Biochemist: The target is the iron-sulfur cluster assembly accessory protein from Gammaproteobacteria bacterium, and the binder is an antibody Fv.
Target sequence: MSSSSQPITLTESAARQVAESAAQADIKDTALRFAVEKLDSGQFRYAMGFDDVNNESDLRYQSQGIDIVVAPDSIDLLDGTVMDYVELDNGEKQFVFLNPNDPNYSPASSS
Starting Fv, HC then LC: VH: EVQLVESGGGLVQPGGSLRLSCAASGYTSSSYWFHWVRQAPGKGLEWVARVFRDDGDTSYNQKFKGRFTLSVDNSKNTAYLQMNSLRAEDTAVYYCARRPLLWWGQGTLVTVSS VL: DIQMTQSPSSLSASVGDRVTITCRSSQSLLYNKSVNFLHWYQQKPGKAPKLLIYTVSNLASGVPSRFSGSGSGTDFTLTISSLQPEDFATYFCSQAYTREPTFGQGTKVEIK

In silico complex, binder last:
Amino acid sequence: MSSSSQPITLTESAARQVAESAAQADIKDTALRFAVEKLDSGQFRYAMGFDDVNNESDLRYQSQGIDIVVAPDSIDLLDGTVMDYVELDNGEKQFVFLNPNDPNYSPASSS
Amino acid sequence: EVQLVESGGGLVQPGGSLRLSCAASGYTSSSYWFHWVRQAPGKGLEWVARVFRDDGDTSYNQKFKGRFTLSVDNSKNTAYLQMNSLRAEDTAVYYCARRPLLWWGQGTLVTVSS
Amino acid sequence: DIQMTQSPSSLSASVGDRVTITCRSSQSLLYNKSVNFLHWYQQKPGKAPKLLIYTVSNLASGVPSRFSGSGSGTDFTLTISSLQPEDFATYFCSQAYTREPTFGQGTKVEIK
């Protein structure tokens, strides 16, 4: 029996973009699955996608109205992560994972 | 049910050594960190170190200047905190935790006094 | 690294009171103009800390709605709108802006 918690959460901006992507793809009754692998080098590899697989050991919850699924192997690696949807310097928008557990995580410098 | 049980605390003289253990159970994964966090009597919390269960990768709070060493025994699902050159200011309850302080054990008291 | 300072160090209050605790960080905790990595914990005597609020204002699972958080940058506030008997505890703020978390010294909320 595992206690419920929210290892990864979404900003309002990220949730809106997820909902738009699901609507554009006509995806219903599915959750957003997150996966992270800690490679031998120590680097993290992220993946996400819509998924309707029902594994009883998966952690399920909602963030900003989005159904989230995380498999046990990814829970601790994602703990404290916020996914945001941001505009890059070149004007393109993308999802970013703000994960303090990630060795490549670099807090914004004060300038 | 996730459980973390610390052990190995006790009374030790300054300059002495002590090894703390954290035994974990109820997990369905091996991809997680053991964290150690301590709390001096009547004081706040202080993060000590973490070790990744799968590969033994460690990170330490620089404050301890290499006096503490953290390791895992995967066959026992147990992490060890080896504390050397102990000082009076190391007196604290030492908690084992998983997922940035979400799942905590009950703590084990370390008292460093002559 | 990032120092976290709470105020007050202790307070006395009655059941039903509104309680406010502040936390100040030595550096901004606002990442990417979007997310403040500031958490609040509750600790009862003889027990381990329990996560109360994450990222300033989001309640952890099972936490009653009388708890709320606010703030941004370097100044943050925990509010208990109507203090209950089970809320007498010590409260800590914590930063997760860096990979090495640091904690405030705590605020003890006592029965008046």
Every structure and every binding effect we discuss is computed; none has been measured.
Trial 1 is LC Tyr31Arg, in CDR-L1, counting residues straight along each chain. What does swapping an aromatic side chain for a long, charged one do?

Structural biologist: It is predicted to improve binding, so Arg31 joins the parent sequence. In the starting model, LC Tyr31 lies against Leu98 and Pro107 of the target. Arg31 keeps the Leu98 contact, gives up Pro107, and reaches Tyr105, which it both touches and hydrogen-bonds. Nearby, LC Asn32 now meets Leu98, and the backbone of LC Ala96 hydrogen-bonds to Tyr105. A likely reason is that arginine is long enough to cover a nonpolar residue while its polar end finds a hydrogen-bonding partner.

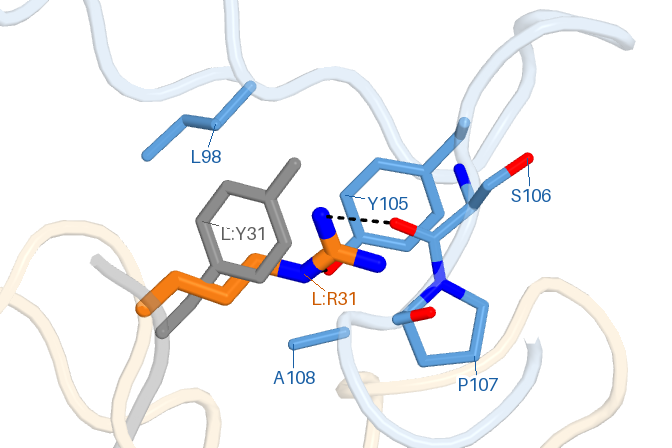
LC Tyr31Arg, with the old side chain in gray, the new one in orange, and target residues including Leu98, Tyr105 and Pro107 in blue. Only one of the repeated predictions is pictured each time, with dashes for its possible hydrogen bonds; only those that persist from model to model count as bonds in the text.

Biochemist: Trial 2 is LC Arg99Leu, in CDR-L3. Here the charge goes and a shorter, greasy side chain arrives. How does that fare?

Structural biologist: It brings a predicted loss, and Arg99 stays. In the parent sequence, the LC Arg99 side chain hydrogen-bonds to the backbone of the target's Asp102 and lies against Asp102, Pro103 and Tyr105. Leu99 rests on Asn101, Pro103 and Ser106 instead, so it still has neighbors but no hydrogen bond. The LC Ala96 backbone bond to Tyr105 disappears too, as does the contact between LC Arg31 and Leu98. Probably leucine cannot replace the polar half of arginine's role on this loop.

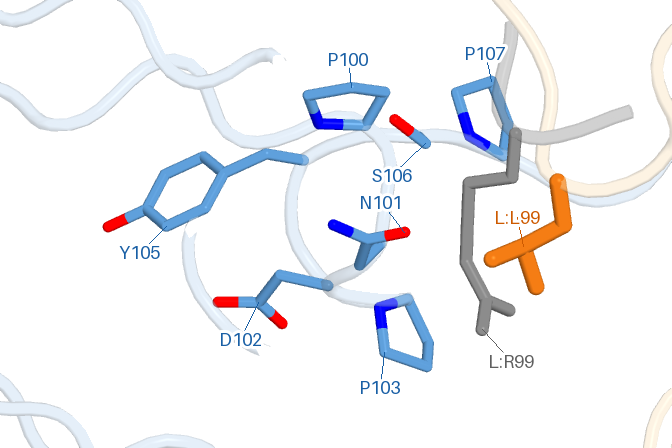
LC Arg99Leu beside target residues Asn101, Asp102, Pro103, Tyr105 and Ser106.

Biochemist: Trial 3 moves to the heavy chain: HC Leu102His, in CDR-H3. Does a polar ring suit that spot?

Structural biologist: No, a large predicted loss follows, and Leu102 is retained. That is surprising from the contacts alone. HC Leu102 only grazes the target's Ser3, Ser4 and Ser5, whereas His102 touches Ser5 and hydrogen-bonds to both Ser5 and Asp79. The modelled interface looks richer, yet the prediction falls sharply. The contacts don't explain it; the lesson is that added hydrogen bonds don't guarantee a better design.

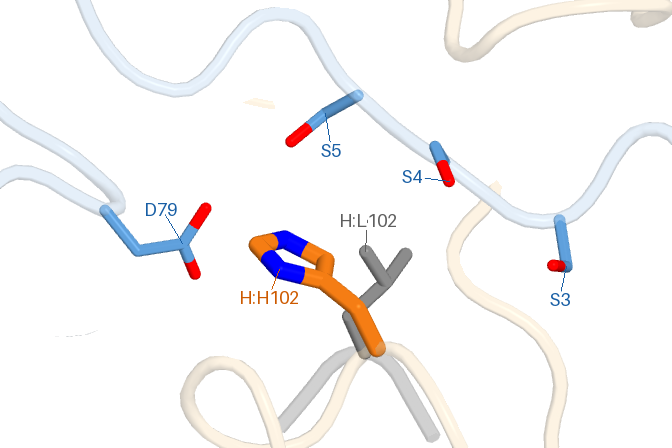
HC Leu102His near target residues Ser3, Ser4, Ser5 and Asp79.

Biochemist: Trial 4 is LC Tyr97Asn, in CDR-L3. It trades a large aromatic side chain for a small amide. What happens?

Structural biologist: The edit is predicted to impair binding severely, so Tyr97 remains. The backbone of LC residue 97 hydrogen-bonds to the target's Tyr105 before and after, and Asn97 adds a further hydrogen bond to that same residue. Around it, though, the LC Ala96 backbone bond to Tyr105 is lost, and LC Arg99 no longer lies against Tyr105. LC Phe37 and LC Tyr54 pick up contacts with Tyr105 and Ser5, evidently without compensating. The missing aromatic bulk may be what costs most.

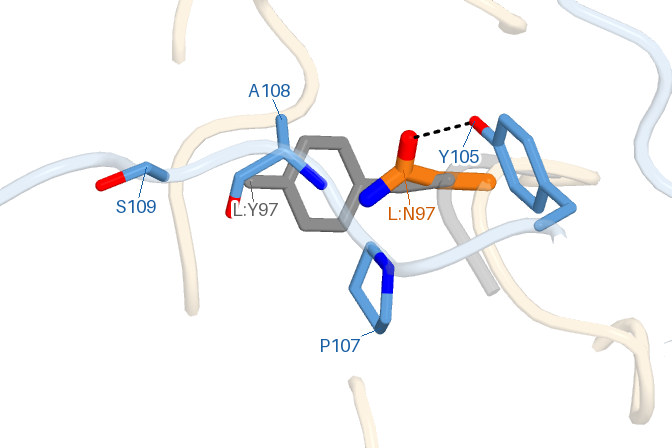
LC Tyr97Asn with target residues Tyr105, Pro107, Ala108 and Ser109.

Biochemist: Trial 5 is HC Thr28Leu, in CDR-H1. Is there anything to gain from a larger nonpolar side chain there?

Structural biologist: Apparently not: binding is predicted to weaken, and Thr28 stays in the parent sequence. HC Thr28 makes only marginal contact with the target's Pro72. Leu28 settles against that proline more fully, as one might expect of two nonpolar groups. Nothing in the contacts accounts for the decline, so a better-covered proline is not enough here.

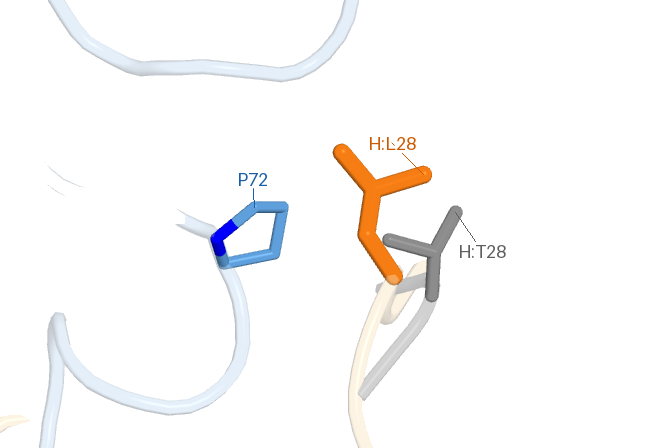
HC Thr28Leu and target residue Pro72.

Biochemist: Trial 6 is LC Tyr54Met, at a framework position. The ring is replaced by a flexible, nonpolar chain. Where does that lead?

Structural biologist: To a predicted gain, so Met54 joins Arg31 in the parent sequence. The contacts would not have suggested it. LC Tyr54 lies against the target's Thr9, while Met54 merely brushes Gln6 and Thr9. Elsewhere, HC Ser29 loses its packing against Asp73. The model shows less contact and a better prediction, and gives no clear reason why.

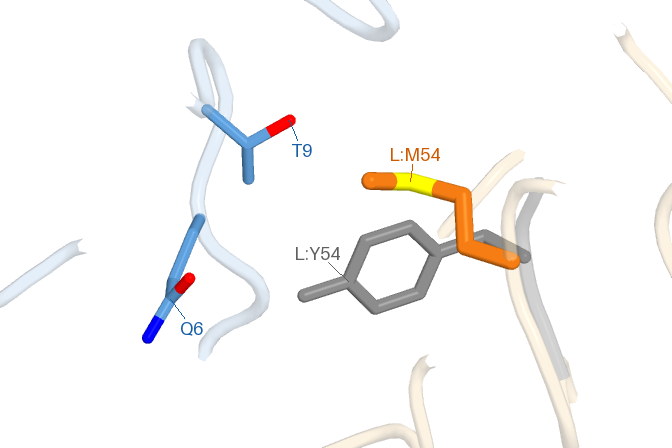
LC Tyr54Met near target residues Gln6 and Thr9.

Biochemist: Trial 7 is HC Arg99His, in CDR-H3. Can a shorter ring that is often uncharged stand in for arginine?

Structural biologist: Only in part; the edit is predicted to impair binding, and Arg99 is kept. HC Arg99 forms a salt bridge with the target's Asp79, hydrogen-bonds to Ser5, and also touches Ile75 and Asp76. His99 holds on to Asp79 through a hydrogen bond and some packing but loses the other three partners. New contacts from HC Ser29, HC Leu102 and LC Ser61 don't rescue it. Histidine's shorter reach and weaker positive charge plausibly explain the drop.

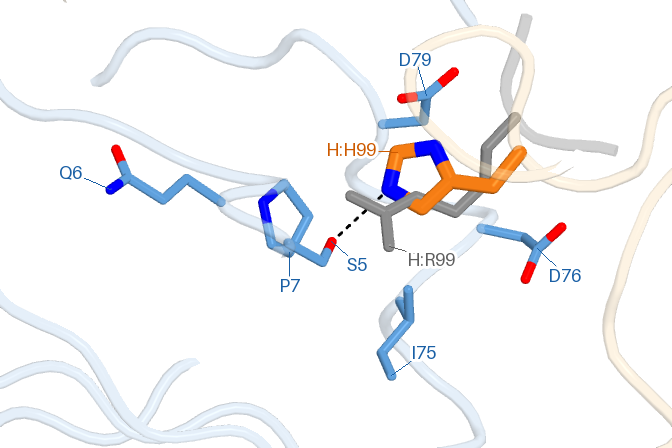
HC Arg99His with target residues Ser5, Ile75, Asp76 and Asp79.

Biochemist: Trial 8 is HC Trp33Arg, in CDR-H1. Could a long cation take over from the indole?

Structural biologist: The prediction is a large loss, and Trp33 stays. HC Trp33 spreads over four target residues: Lys38, Phe44, Leu77 and Asn101. For Arg33 the model finds no placement it can trust, so its contacts can't be read. A reasonable inference is that a positive charge fits poorly beside Lys38 and nonpolar neighbors that suit a broad aromatic surface.

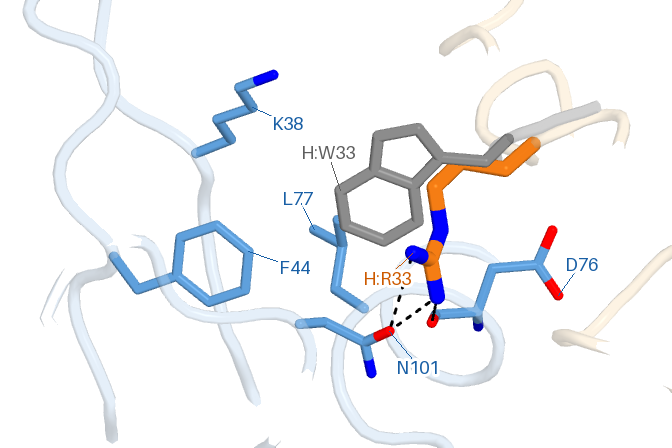
HC Trp33Arg with target residues Lys38, Phe44, Leu77 and Asn101.

Biochemist: Trial 9 returns to CDR-H3 with HC Arg99Leu. This time the position has no polar group at all. What is the result?

Structural biologist: Binding is predicted to drop steeply, and Arg99 remains in place. Leu99 has only a faint contact with the target's Asp79; the salt bridge, the Ser5 hydrogen bond and the packing on Ile75 and Asp76 are gone. HC Trp33 also loses Phe44 and Leu77. HC Ser29, HC Pro100 and HC Trp103 gain contacts, but not enough to offset this. Set beside the histidine trial, whose predicted loss is smaller, this suggests that a polar partner for Asp79 matters and that arginine fills the role best.

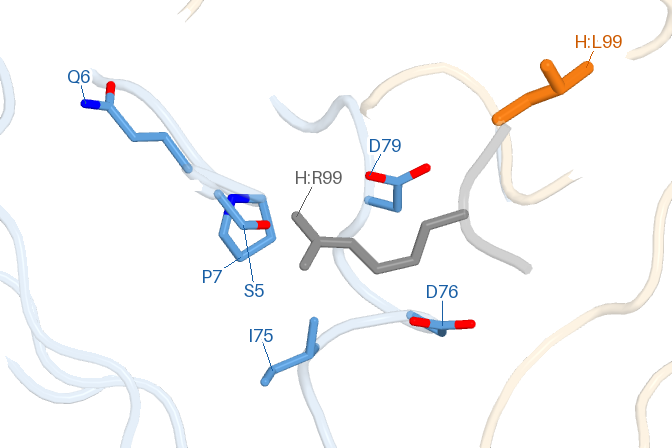
HC Arg99Leu with target residues Ser5, Ile75, Asp76 and Asp79.

Biochemist: Trial 10 is HC Arg50Lys, in CDR-H2, which swaps one positive side chain for another. Does the prediction notice?

Structural biologist: Hardly; predicted binding is about the same, and the parent sequence keeps Arg50. Both side chains sit at the edge of contact with the target's Asn101. The one other difference is that HC Leu102 now packs against Ser5. With the charge conserved and so little contact at stake, a neutral result is unsurprising.

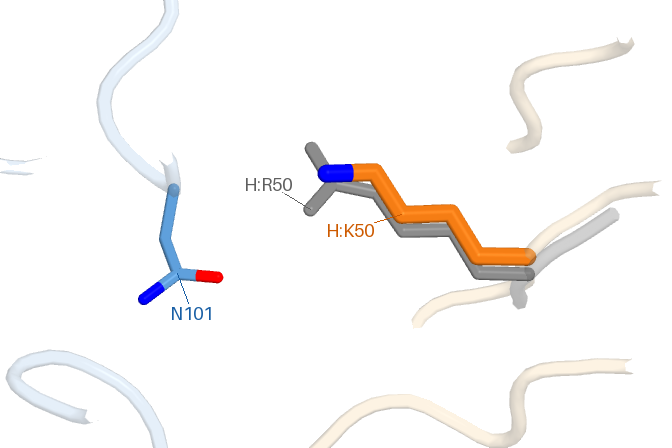
HC Arg50Lys near target residue Asn101.

Biochemist: Trial 11 is HC Arg98Tyr, in CDR-H3. Can an aromatic side chain do the work here?

Structural biologist: It seems not: the predicted loss is large, and Arg98 stays. HC Arg98 packs against the target's Asp76 and forms a salt bridge with it. Tyr98 has no reliably modelled position, so its new contacts are unknown. What is certain is that tyrosine lacks the positive charge needed to pair with Asp76, which probably accounts for much of the fall.

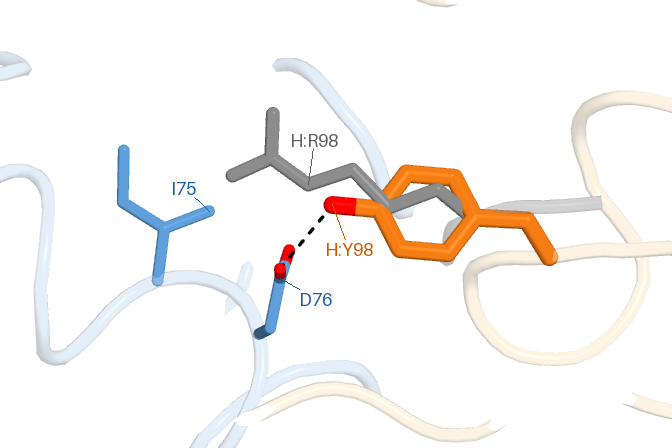
HC Arg98Tyr with target residues Ile75 and Asp76.

Biochemist: Trial 12 is LC Phe37Ile, in CDR-L1. Both side chains are nonpolar, but isoleucine is smaller and has no ring. Is that a fair exchange?

Structural biologist: Far from it; binding is predicted to suffer badly, and Phe37 is retained. LC Phe37 lies against the target's Val82, Leu98 and Pro100. Ile37 has only slight contact with Leu98 and Tyr105, and LC Asn32 lets go of Val86 and Leu98. Small gains by HC Leu102, LC Ser61 and LC Tyr97 don't make up for that. Isoleucine is probably too small to fill the space the ring occupies.

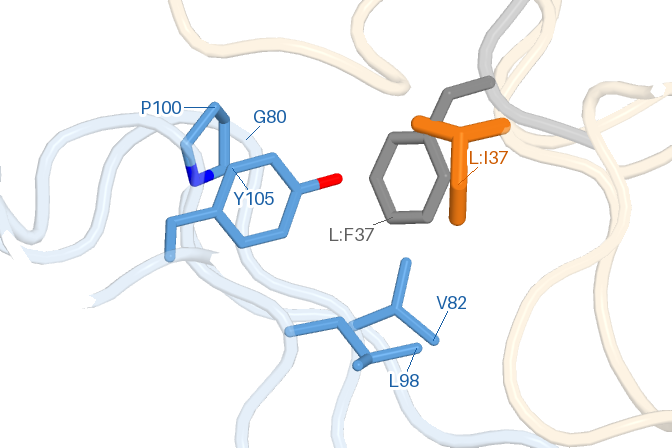
LC Phe37Ile with target residues Val82, Leu98, Pro100 and Tyr105.

Biochemist: Trial 13 is HC Arg50Tyr, back in CDR-H2. Now the charge goes and a ring comes in. Does that matter?

Structural biologist: Yes, there is a predicted loss, and Arg50 stays. Tyr50 has no lasting contact with the target, where Arg50 at least skirts Asn101. HC Leu102 gains Ser5, just as it does with lysine at this position, so that contact can't explain the difference. Since lysine is tolerated and tyrosine is not, positive charge may be what counts, though the sparse contacts make this tentative.

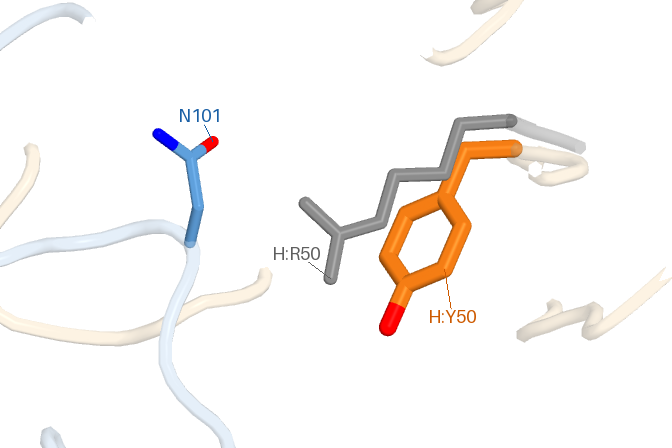
HC Arg50Tyr near target residue Asn101.

Biochemist: Trial 14 is LC Val35Tyr, in CDR-L1. Would a much bigger side chain find more to hold?

Structural biologist: The model says otherwise, with a large predicted loss, so Val35 remains. LC Val35 packs against the target's Val82 and Leu98, a small nonpolar side chain among its own kind. Tyr35 can't be placed with confidence. Its extra bulk and polar hydroxyl probably don't fit a spot that valine already fills.

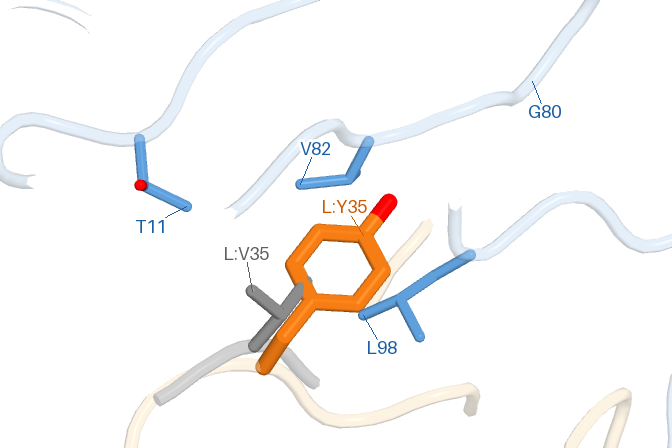
LC Val35Tyr with target residues Val82 and Leu98.

Biochemist: Trial 15 is LC Thr55Trp, in CDR-L2, an even greater jump in size. What does it do?

Structural biologist: It is predicted to impair binding by a wide margin, and Thr55 stays. LC Thr55 scarcely meets the target, with Val82 its only neighbor. The model offers no trustworthy position for Trp55, so any explanation is loose; the likeliest is that there isn't room for so large a side chain.

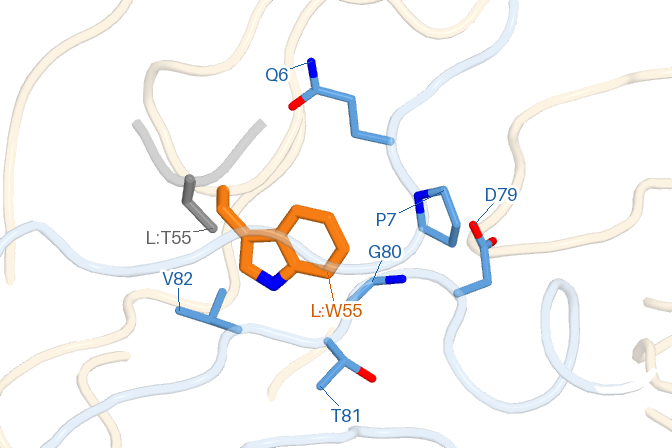
LC Thr55Trp laid onto the earlier design's pose, near target residues including Pro7, Asp79 and Val82.

Biochemist: Trial 16 is HC Asp57Pro, in CDR-H2. It removes a negative charge and introduces a rigid residue. How does the interface respond?

Structural biologist: With a large predicted loss; Asp57 is kept. HC Asp57 forms a salt bridge with the target's Lys38, and Pro57 only just touches that lysine. The whole binding pose shifts as well: HC Ser29 loses Pro72, HC Ser31 loses Asp73, and HC Trp33 loses Phe44. Losing the charge that pairs with Lys38 is the most straightforward explanation.

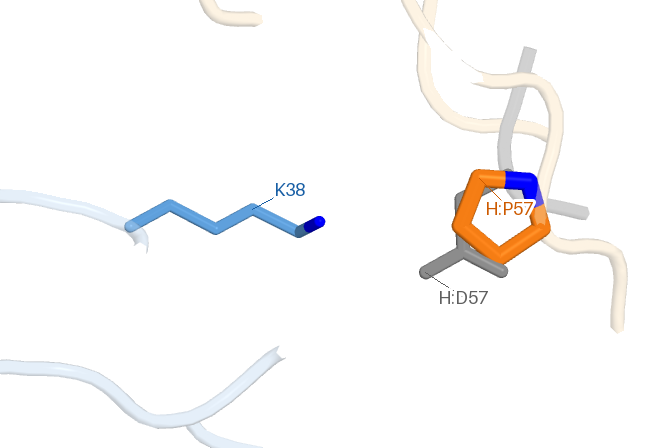
HC Asp57Pro with target residue Lys38.

Biochemist: Trial 17 is LC Tyr97Lys, in CDR-L3. Can a long, flexible cation replace this tyrosine?

Structural biologist: Not according to the model, which predicts a loss, so Tyr97 stays. In this parent sequence, LC Tyr97 sits loosely near the target's Tyr105 and Ser109. Lys97 hydrogen-bonds to Tyr105 through its backbone, and LC Asn32 gains a hydrogen bond to Asp84. Even so, the prediction worsens, as it does more severely with asparagine. Both replacements lack the aromatic ring, which is the simplest shared explanation.

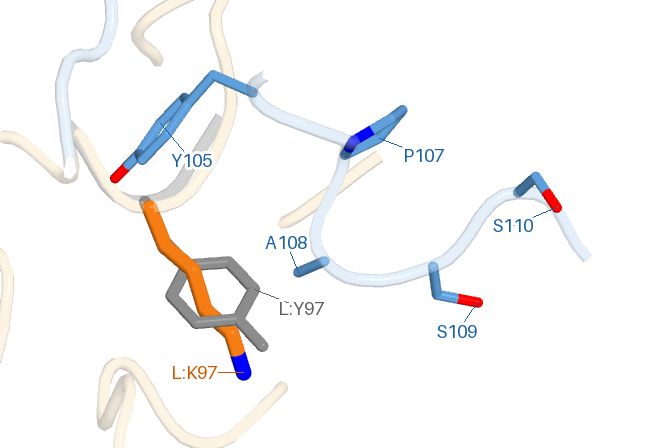
LC Tyr97Lys with target residues Tyr105, Pro107 and Ser109.

Biochemist: Which sequence comes out best overall, then?

Structural biologist: The one carrying LC Tyr31Arg and LC Tyr54Met. It is predicted to bind far better than the starting Fv, though its modelled interface earns only moderate confidence.
Best sequence, HC then LC: VH: EVQLVESGGGLVQPGGSLRLSCAASGYTSSSYWFHWVRQAPGKGLEWVARVFRDDGDTSYNQKFKGRFTLSVDNSKNTAYLQMNSLRAEDTAVYYCARRPLLWWGQGTLVTVSS VL: DIQMTQSPSSLSASVGDRVTITCRSSQSLLRNKSVNFLHWYQQKPGKAPKLLIMTVSNLASGVPSRFSGSGSGTDFTLTISSLQPEDFATYFCSQAYTREPTFGQGTKVEIK

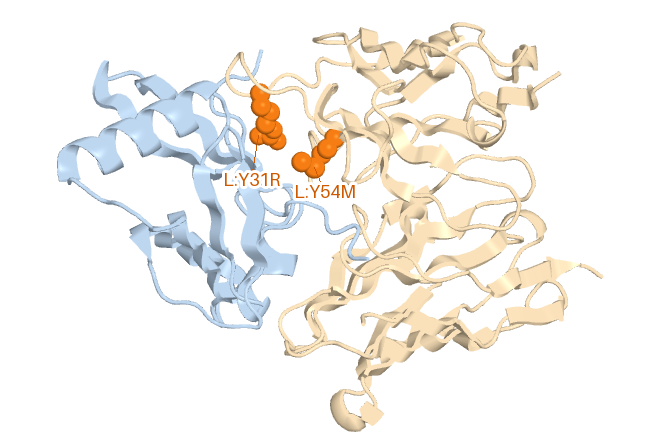
The whole final complex, with the target in pale blue, the binder in pale orange, and the side chains that differ from the start as orange spheres.

Biochemist: What does this target want from a binder?

Structural biologist: The predictions favor matching charges on the heavy chain. Arginine at HC 98 and 99 faces the target's Asp76 and Asp79, and no replacement tried at either position holds up. Aspartate at HC 57 pairs with Lys38, as does HC Asp55, which is untested. HC 33 wants tryptophan's broad aromatic surface over Lys38, Phe44, Leu77 and Asn101.

On the light chain, Val35 and Phe37 cover a nonpolar patch around Val82 and Leu98. One position wants a small side chain and the other a full ring. Around the loop from Asn101 to Pro107, arginine is favored at LC 31 and 99, and tyrosine at LC 97.

Biochemist: And what should a designer avoid?

Structural biologist: Avoid removing a charge that has an opposite partner, shrinking Phe37, or forcing bulk into LC 35 or 55. At HC 50, keep a positive charge, with some doubt about why. Don't judge by contact counts alone, either: HC Leu102His and HC Thr28Leu gain contacts and are predicted to be worse, while LC Tyr54Met loses some and is predicted to be better.